Nanobody mutations against a plasmid stabilization system protein

The surface this nanobody covers has two parts: the side of a helix near the target's N-terminus, where aromatic side chains sit among charged ones, and a stretch of loop and helix near its C-terminus. The target is a plasmid stabilization system protein, or possibly one domain of it. All structures and binding effects here are model predictions, not experimental findings.

Target sequence: MARIRWTNEAEKWLRDIHDYIAQDNPIAAQRVISAIYEKAQILKDFPEIGYKHRTEPEGEIRILLYGHYRIAYLIRDKDLIDILGIFHGVMEIDRYLR

Starting nanobody: QVQLQESGGGLVQAGGSLRLSCAASGTTRSFFAMGWYRQAPGKEREFVATITLGGITNYADSVKGRFTISRDNAKNTVYLQMNSLKPEDTAVYYCAVYKIYPTAETYWGQGTQVTVSS

Co-folded model of the target and the binder:
Amino acid sequence: MARIRWTNEAEKWLRDIHDYIAQDNPIAAQRVISAIYEKAQILKDFPEIGYKHRTEPEGEIRILLYGHYRIAYLIRDKDLIDILGIFHGVMEIDRYLR
Amino acid sequence: QVQLQESGGGLVQAGGSLRLSCAASGTTRSFFAMGWYRQAPGKEREFVATITLGGITNYADSVKGRFTISRDNAKNTVYLQMNSLKPEDTAVYYCAVYKIYPTAETYWGQGTQVTVSS
């Protein structure tokens, strides 16, 4: 099974999404963040379930959809997945991936 | 009713600096992200910079190192500090602000002209 590692950048995106929604609805904010985290766990069993975005020297970047959210992840050599960021569909992913 | 007011544009010599501001009115809540786009005559509108509520920034390659985006959440205002200006930076600069909850919405300013003379 693949091991999932959350990068500091991905955690910052989760925090921004949470804090923004929580201005109006703290319960919805927690629900959205929990759902994104749980959706990402599917990658342990199905690392290639997201669509291909691009290939980098360090691995393949894929996008897993969850509603309007896009979970960007990097499949490293074998059994390691880095979660790179969490984006809303109104934002262009290439601006934020490094 | 959200309204955006850009300011700080003008005419400047190459190598000079300008600071753009964009204040949002008609709401007291913060936006998920705020940013700047620009459009030169005969060209498509292009991305310049964005900043999120928590301070995550991104820049177009063409401005990286010369432009700095910042925001003041208490004033609902975003700034663009433009240094080492080039004639290629001449454009109308548009402020954009983004909401993502409960629905996604983008609001645009009317734009401010920046002209960089050589």

Residues are numbered sequentially along each chain, not by an antibody scheme. Each step mutates the reference, meaning the best binder so far, and is compared with it. The first reference is the starting nanobody.

Step 1. Is G54R predicted to weaken or strengthen the binder's association with the target? Result: Weaken it. Binder G54, in CDR2, makes a backbone hydrogen bond to target D16. Arginine might seem a natural partner for that aspartate, but it only rests against D16, forming no salt bridge, and the hydrogen bond disappears. A new contact between binder R29 and target D24 does not make up the difference. The loop may need glycine to present its backbone to the helix, and G54 stays.

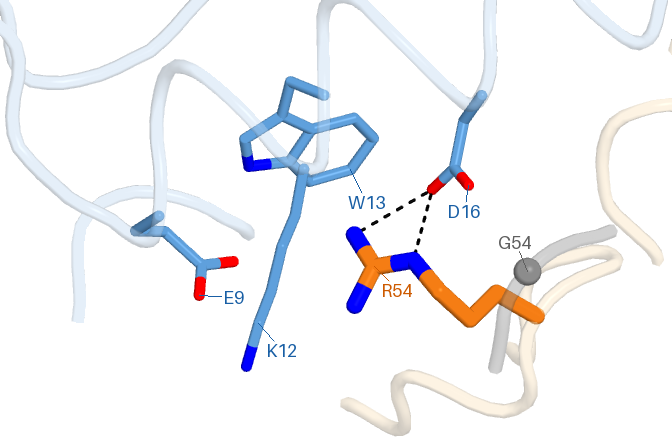
G54R near target K12, W13 and D16, with the old residue in gray, the new one in orange and the target's residues in blue. Only one of the repeated predictions is pictured each time, with dashes for its possible hydrogen bonds; only those that persist from model to model count as bonds in the text.

Step 2. Is predicted binding better after I100Q, or not? Result: Not. It's much worse. Binder I100, in CDR3, lies against the rings of target Y20 and H88. With glutamine there, the model cannot place the binder reliably, so no new contacts can be described. A polar amide is plausibly a poor substitute for a compact hydrocarbon against these rings. The reference keeps I100.

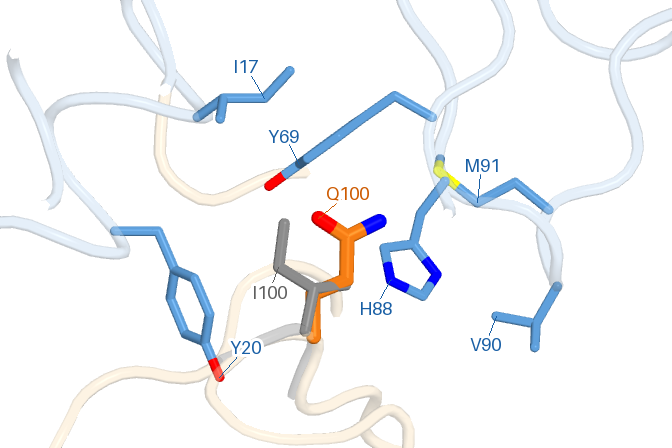
I100Q with target I17, Y20, H88 and V90.

Step 3. Does I56N improve predicted binding, or is it a liability? Result: It's a liability. Binder I56, in CDR2, leans on target K12 and W13, where a lysine's carbon chain and an indole ring offer nonpolar surface. The asparagine variant has no dependable bound structure. Being shorter and polar, asparagine probably covers that surface less well, and the mutation is dropped.

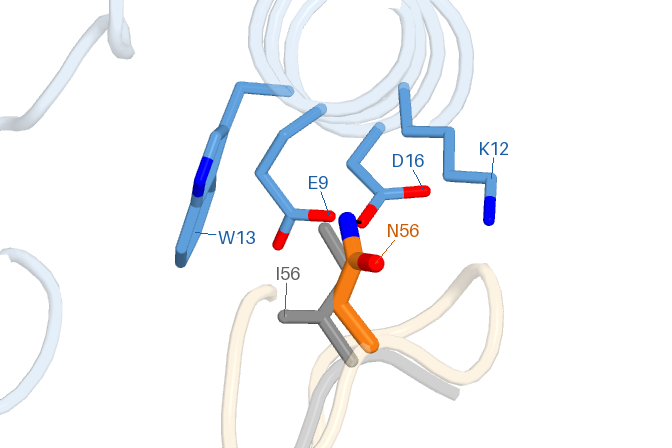
I56N beside target K12 and W13.

Step 4. What would you expect if G54D were applied to the binder? Result: Expect much weaker binding. How this variant sits on the target is uncertain. Since glycine's backbone bonds to target D16, the mutation would bring one carboxylate close to another. Repulsion may therefore add to the cost of giving up glycine, which remains in the reference.

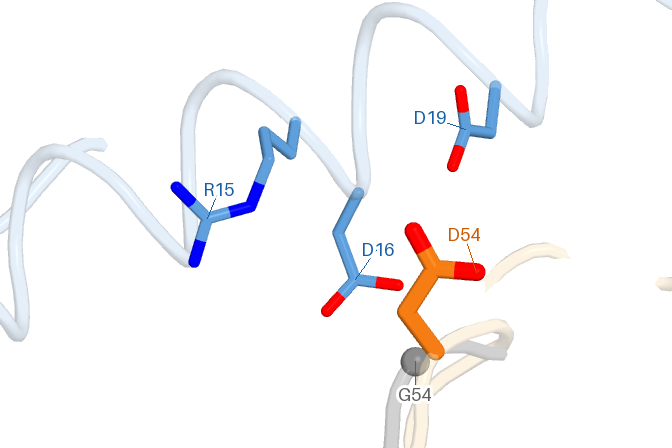
G54D with target R15, D16 and D19.

Step 5. Does I56F weaken or strengthen the modelled association? Result: It weakens it. Phenylalanine keeps isoleucine's contacts with target K12 and W13 and also reaches E9, but its neighbors adjust. Binder T52 loses its hydrogen bond to target D16, and binder N58 no longer lies against target Y96. In exchange, binder T52 meets target Y96, the binder's G54 backbone bonds to target K12, and binder R29 touches target D24. The larger ring seems to unsettle a well-fitted CDR2, so I56 stays.

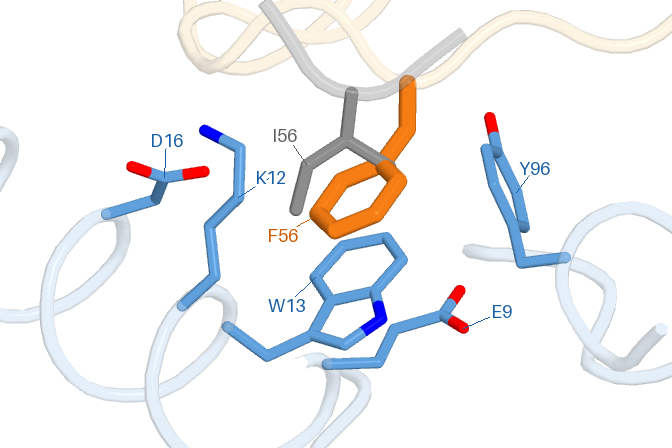
I56F among target E9, K12, W13, D16 and Y96.

Step 6. Is binding computed to be better after G54A, or not? Result: Not. It's far worse. Adding just a methyl group leaves the model unsure where the binder belongs. Alanine is uncharged, so repulsion cannot be the whole story at this position. More likely, the approach to target D16 needs either the absence of a side chain or a backbone shape that glycine adopts easily. Arginine's smaller penalty could reflect some compensating attraction to this acidic surface. G54 is retained.

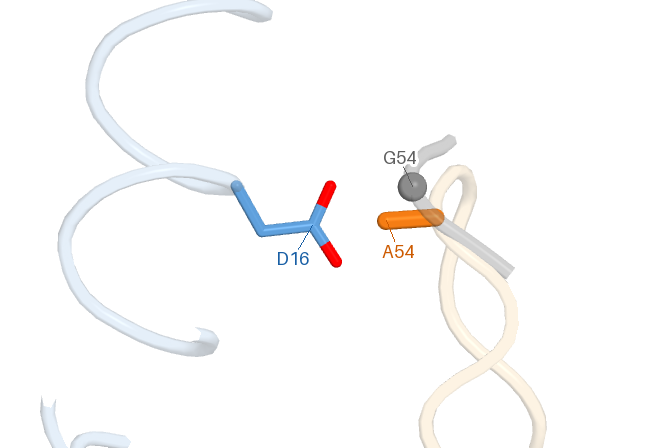
G54A next to target D16.

Step 7. Is T52I a predicted improvement, or a liability? Result: A liability. Binder T52, in CDR2, does two jobs, touching target W13 and hydrogen bonding to target D16. Isoleucine keeps the branched shape but is larger and has no hydroxyl, and its variant yields no trustworthy complex. The likely cost is a greasy group placed where the aspartate had a polar partner. Threonine stays.

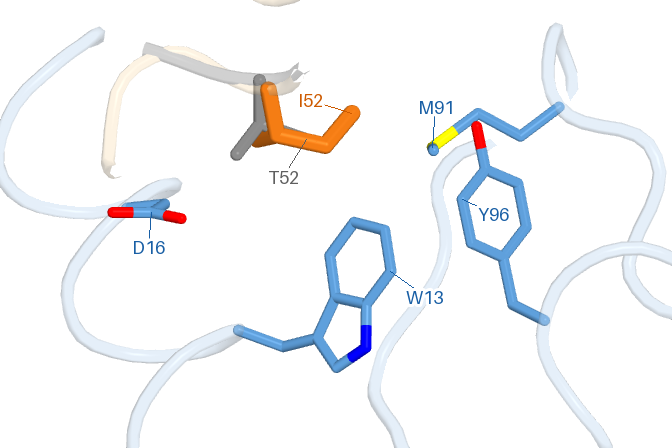
T52I with target W13, D16, M91 and Y96.

Step 8. What would you expect of Y101K against this target? Result: Expect far weaker binding. Binder Y101, in CDR3, spreads across target Y20, I21, D24, N25 and A28, with a hydrogen bond to N25 and another from its backbone to Y20. The lysine variant cannot be positioned with any assurance. Although lysine could in principle pair with target D24, a thin charged chain probably cannot replace a broad ring on this partly nonpolar patch. The mutation is discarded.

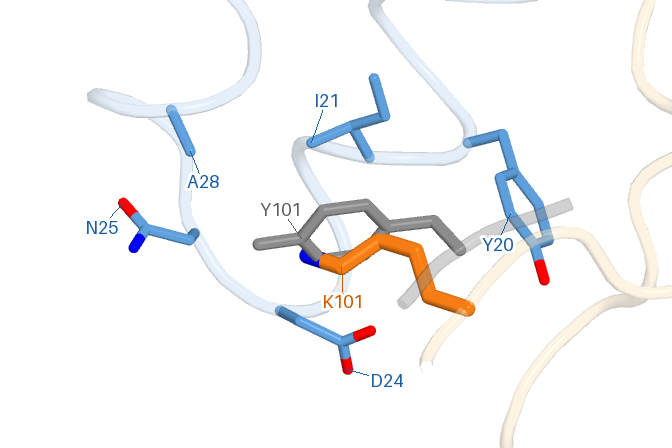
Y101K facing target Y20, I21, D24, N25 and A28.

Step 9. Is I100L predicted to weaken or strengthen the association? Result: Weaken it, by a wide margin. Leucine has the same atoms as isoleucine and merely branches one carbon farther out, yet the binding arrangement becomes uncertain. Together with the glutamine result, this suggests that hydrophobicity alone is not enough beside target Y20 and H88. Isoleucine's shape, or its influence on the CDR3 backbone, appears to matter, and I100 is kept.

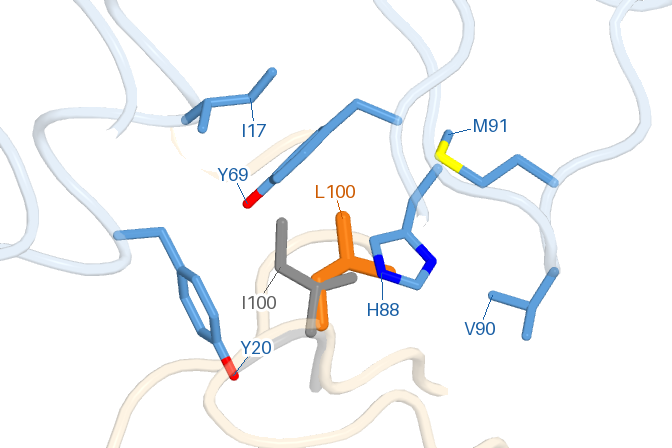
I100L with target I17, Y20, H88, V90 and M91.

Step 10. Is modelled binding better after F32I, or not? Result: Not. It's worse. Binder F32, in CDR1, sits centrally, touching target W13, D16, I17 and Y20 on the helix and M91 in the C-terminal stretch. No reliable structure emerges for the isoleucine variant. A smaller aliphatic side chain presumably cannot span the same area or meet the target's aromatic rings as well. F32 remains.

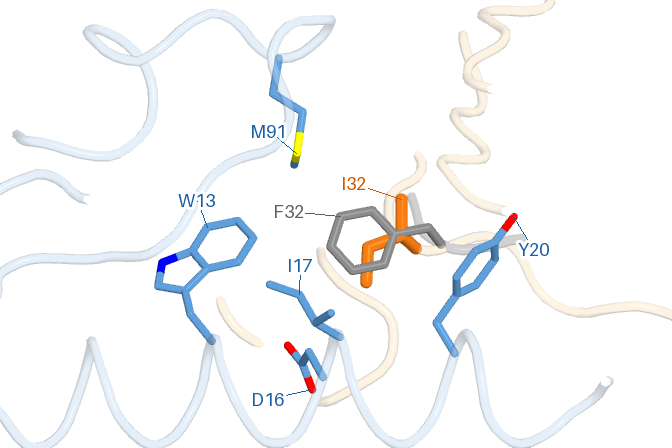
F32I amid target W13, D16, I17, Y20 and M91.

Step 11. Does T50M improve predicted binding, or is it a liability? Result: It improves binding. Binder T50, in CDR2, hydrogen bonds to target Y96. Methionine gives up that bond but lies against both Y96 and M91 of the target, while binder R29 gains contact with target D24. A longer, flexible, nonpolar side chain apparently fills this space well enough to outweigh the lost polar interaction. The T50M variant becomes the reference.

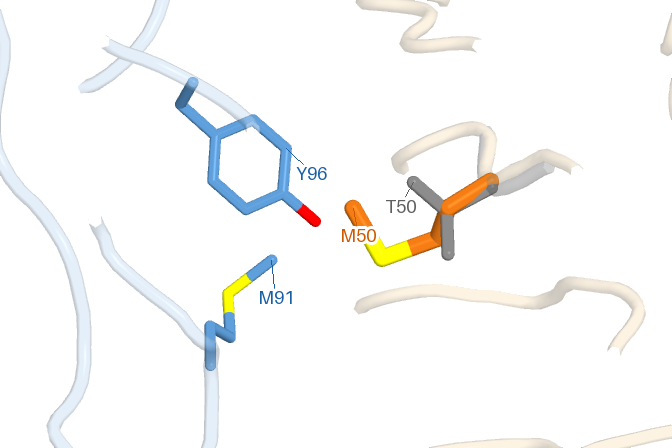
T50M beside target M91 and Y96.

Step 12. What would you expect if I56R were applied to this reference? Result: Expect much weaker binding. Arginine forms salt bridges with target E9 and D16 and still touches W13, but it loses isoleucine's contact with K12. Other CDR2 contacts go too: binder M50 leaves target M91, binder L53 leaves target D19, and binder N58 leaves target Y96. Exposed salt bridges often repay little of the cost of shedding water, and here they seem to come at the expense of the loop's fit. I56 stays.

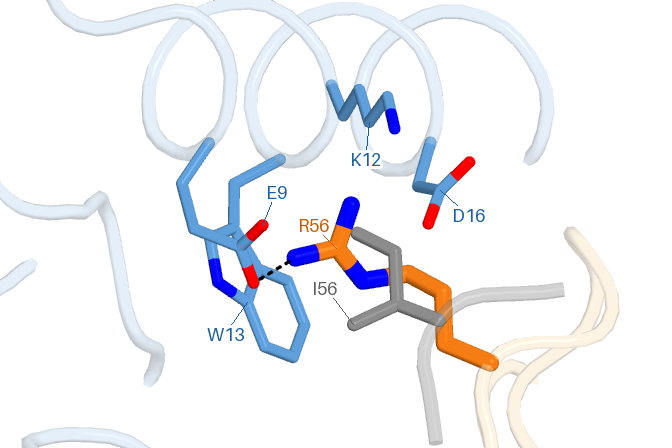
I56R with target E9, K12, W13 and D16.

Step 13. Does Y101L weaken or strengthen the computed association? Result: It weakens it greatly. In the current reference, binder Y101 covers target Y20, I21 and A28. Leucine retains the first two and makes a backbone hydrogen bond to Y20, but falls short of A28. Binder A104 picks up target V90, while binder M50 loses target M91. With both lysine and leucine faring badly, the size and flat face of tyrosine look important, and it is retained.

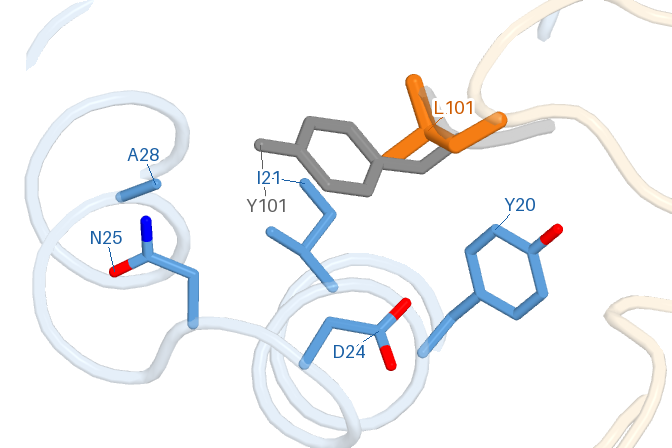
Y101L near target Y20, I21, N25 and A28.

Step 14. With M50 in the binder, is predicted binding better after I100Q, or not? Result: Not. It's much worse. Binder I100 here contacts target Y20 and H88, and its backbone hydrogen bonds to Y20. Glutamine again leaves the binder's placement unresolved. The gain in CDR2 evidently does not relax the need for isoleucine's fit in CDR3, and the reference is unchanged.

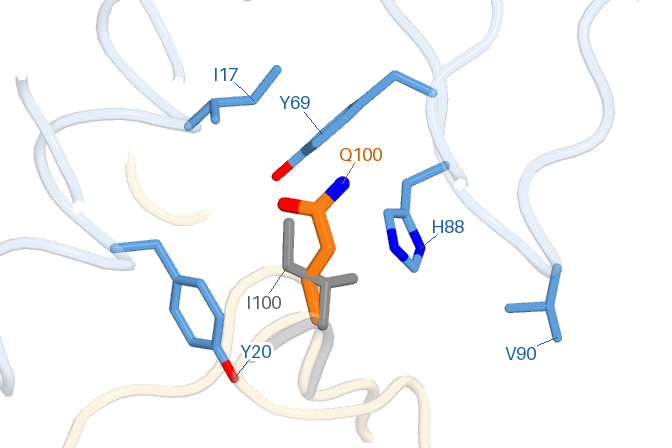
I100Q in the M50 binder, with target I17, Y20, H88 and V90.

Step 15. Is Y98E modelled as an improvement, or a liability? Result: An improvement. Binder Y98, in CDR3, rests against target V90. Glutamate instead touches target G89 and M91 and hydrogen bonds to the backbone of V90 and M91. A carboxylate is well suited to accepting bonds from exposed backbone NH groups, and this seems to outweigh the nearby negative charge of target E92. The surroundings also rearrange: binder framework residue Y37 now meets target M91 and hydrogen bonds to D94, and binder F32 reaches target E92. Lost along the way are binder M50's contact with target Y96, binder L53's with target D19, and binder N58's bond to the backbone of target R95. The reference now carries T50M/Y98E.

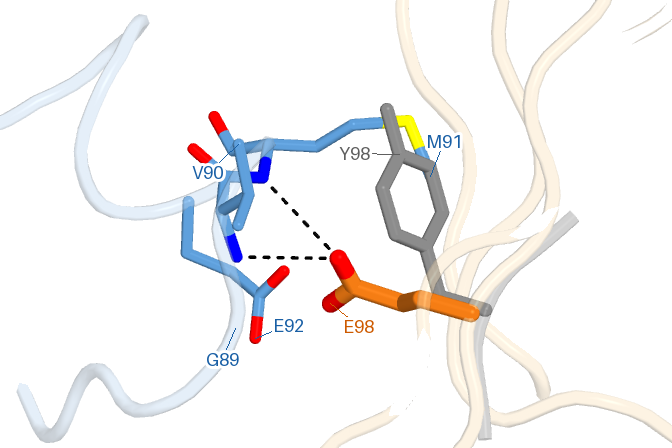
Y98E alongside target G89, V90, M91 and E92.

Step 16. What would you expect from I56R in the T50M/Y98E binder? Result: Expect weaker binding. Isoleucine now touches target K12, W13 and D16. Arginine keeps contact with K12 and W13 and forms salt bridges to E9 and D16, with no losses seen elsewhere. That may be why the penalty is smaller than in step 12, but the contacts do not explain why there is a penalty at all. I56 stays.

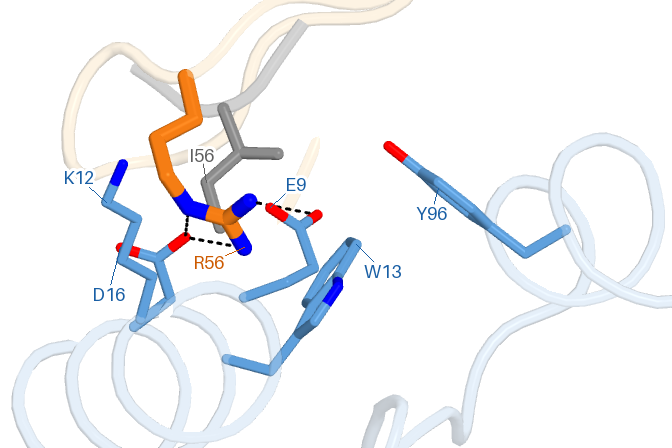
I56R in the T50M/Y98E binder, with target E9, K12, W13 and D16.

Step 17. Is the reversion M50T predicted to weaken or strengthen the association? Result: Weaken it, and sharply. Binder M50 now lies against target M91 and E92. Threonine trades these contacts for its original hydrogen bond to target Y96. Binder N58 regains the backbone of target R95, binder A104 touches target V90, and binder F32 moves from target E92 back to M91. Binder Y37, however, loses both target M91 and D94. Methionine thus still matters with E98 present, perhaps by supporting the arrangement that brings Y37 into play. It is kept.

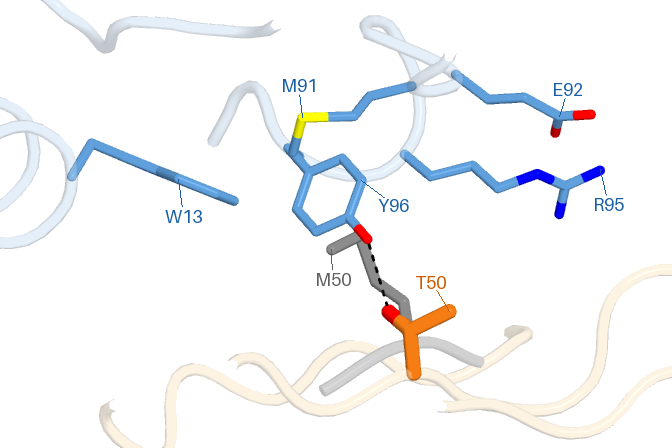
M50T with target M91, E92, R95 and Y96.

Step 18. Is computed binding better after V97E, or not? Result: Not. It's far worse. Binder V97, at the base of CDR3, only grazes target M91. Glutamate finds no lasting partner on the target, and the binder shifts. Contacts return between binder M50, L53 and N58 and target Y96, D19 and R95, respectively, but binder R29, F32 and Y37 lose their contacts with target D24, E92 and M91. Valine may serve mainly to support the loop, a role a charged residue would fill poorly. V97 remains.

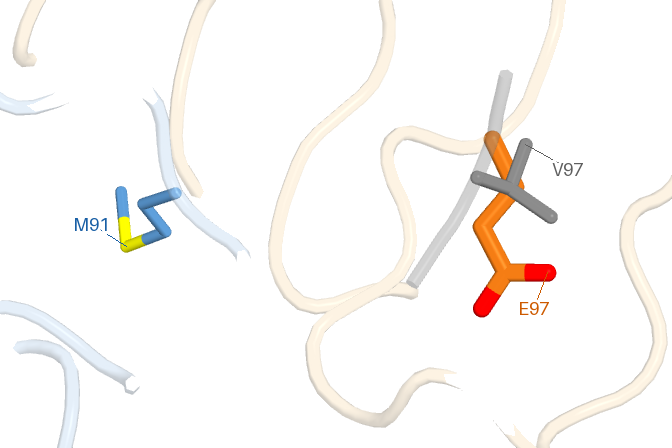
V97E near target M91.

Step 19. Does T103G improve predicted binding, or is it a liability? Result: Neither; it's about neutral. Binder T103, in CDR3, has no persistent contact with the target, and glycine only brushes target H88. This side chain appears to contribute little to the interface. With no clear gain, the reference keeps threonine.

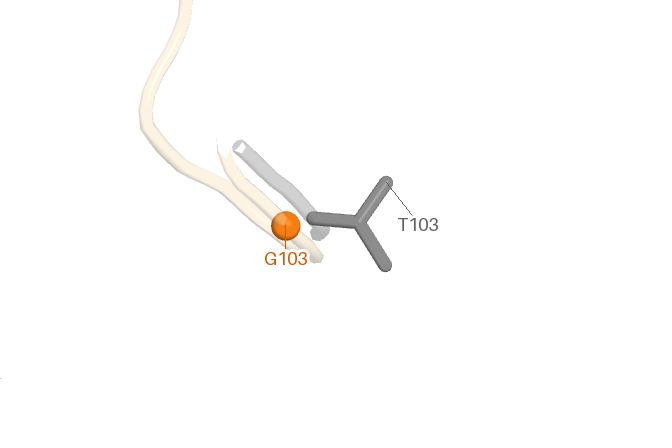
T103G in the binder, with no target residue close enough to be drawn.

The best design overall is T50M/Y98E. It is predicted to bind far better than the starting nanobody, and its interface is modelled with confidence.

Final nanobody: QVQLQESGGGLVQAGGSLRLSCAASGTTRSFFAMGWYRQAPGKEREFVAMITLGGITNYADSVKGRFTISRDNAKNTVYLQMNSLKPEDTAVYYCAVEKIYPTAETYWGQGTQVTVSS

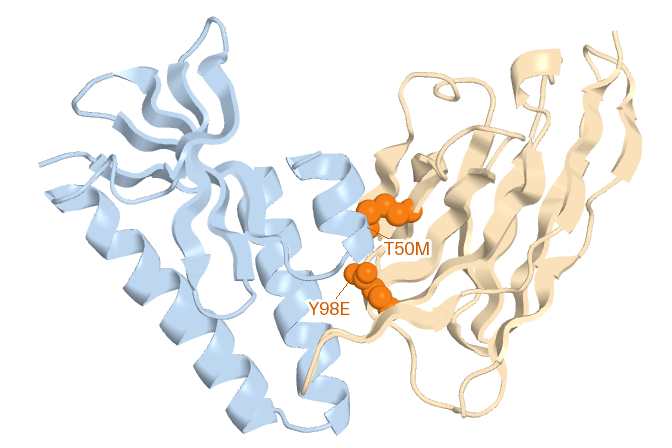
The whole final complex, with the target in pale blue, the binder in pale orange and the side chains that differ from the start as orange spheres.

What does this target want from a binder? Along its N-terminal helix, the predictions favor closely fitted aromatic and branched side chains. Binder F32 supplies a ring against target W13, I17 and Y20, and binder Y101 supplies another across target Y20, I21 and A28. Isoleucine is preferred at binder position 100, against target I17, Y20 and H88, and at binder position 56, against target K12 and W13. Near target D16, the favored binder residues are a small hydrogen-bonding threonine at 52 and glycine at 54.

On the C-terminal stretch, the predictions favor a long nonpolar side chain at binder position 50, against target M91, and a carboxylate at binder position 98 to engage the backbone of target V90 and M91. In that arrangement, binder Y37 also reaches target M91 and D94. Salt bridges from binder R29 to target D24 and from binder D61 to target R95 complete the modelled interface, though no mutation tests them.

The predictions disfavor adding a side chain at binder position 54, removing the hydroxyl at 52, replacing the rings at 32 or 101, or putting a charge at 97. Even a swap as mild as leucine for isoleucine at 100 is costly in the model, and arginine at 56 loses to isoleucine despite its salt bridges.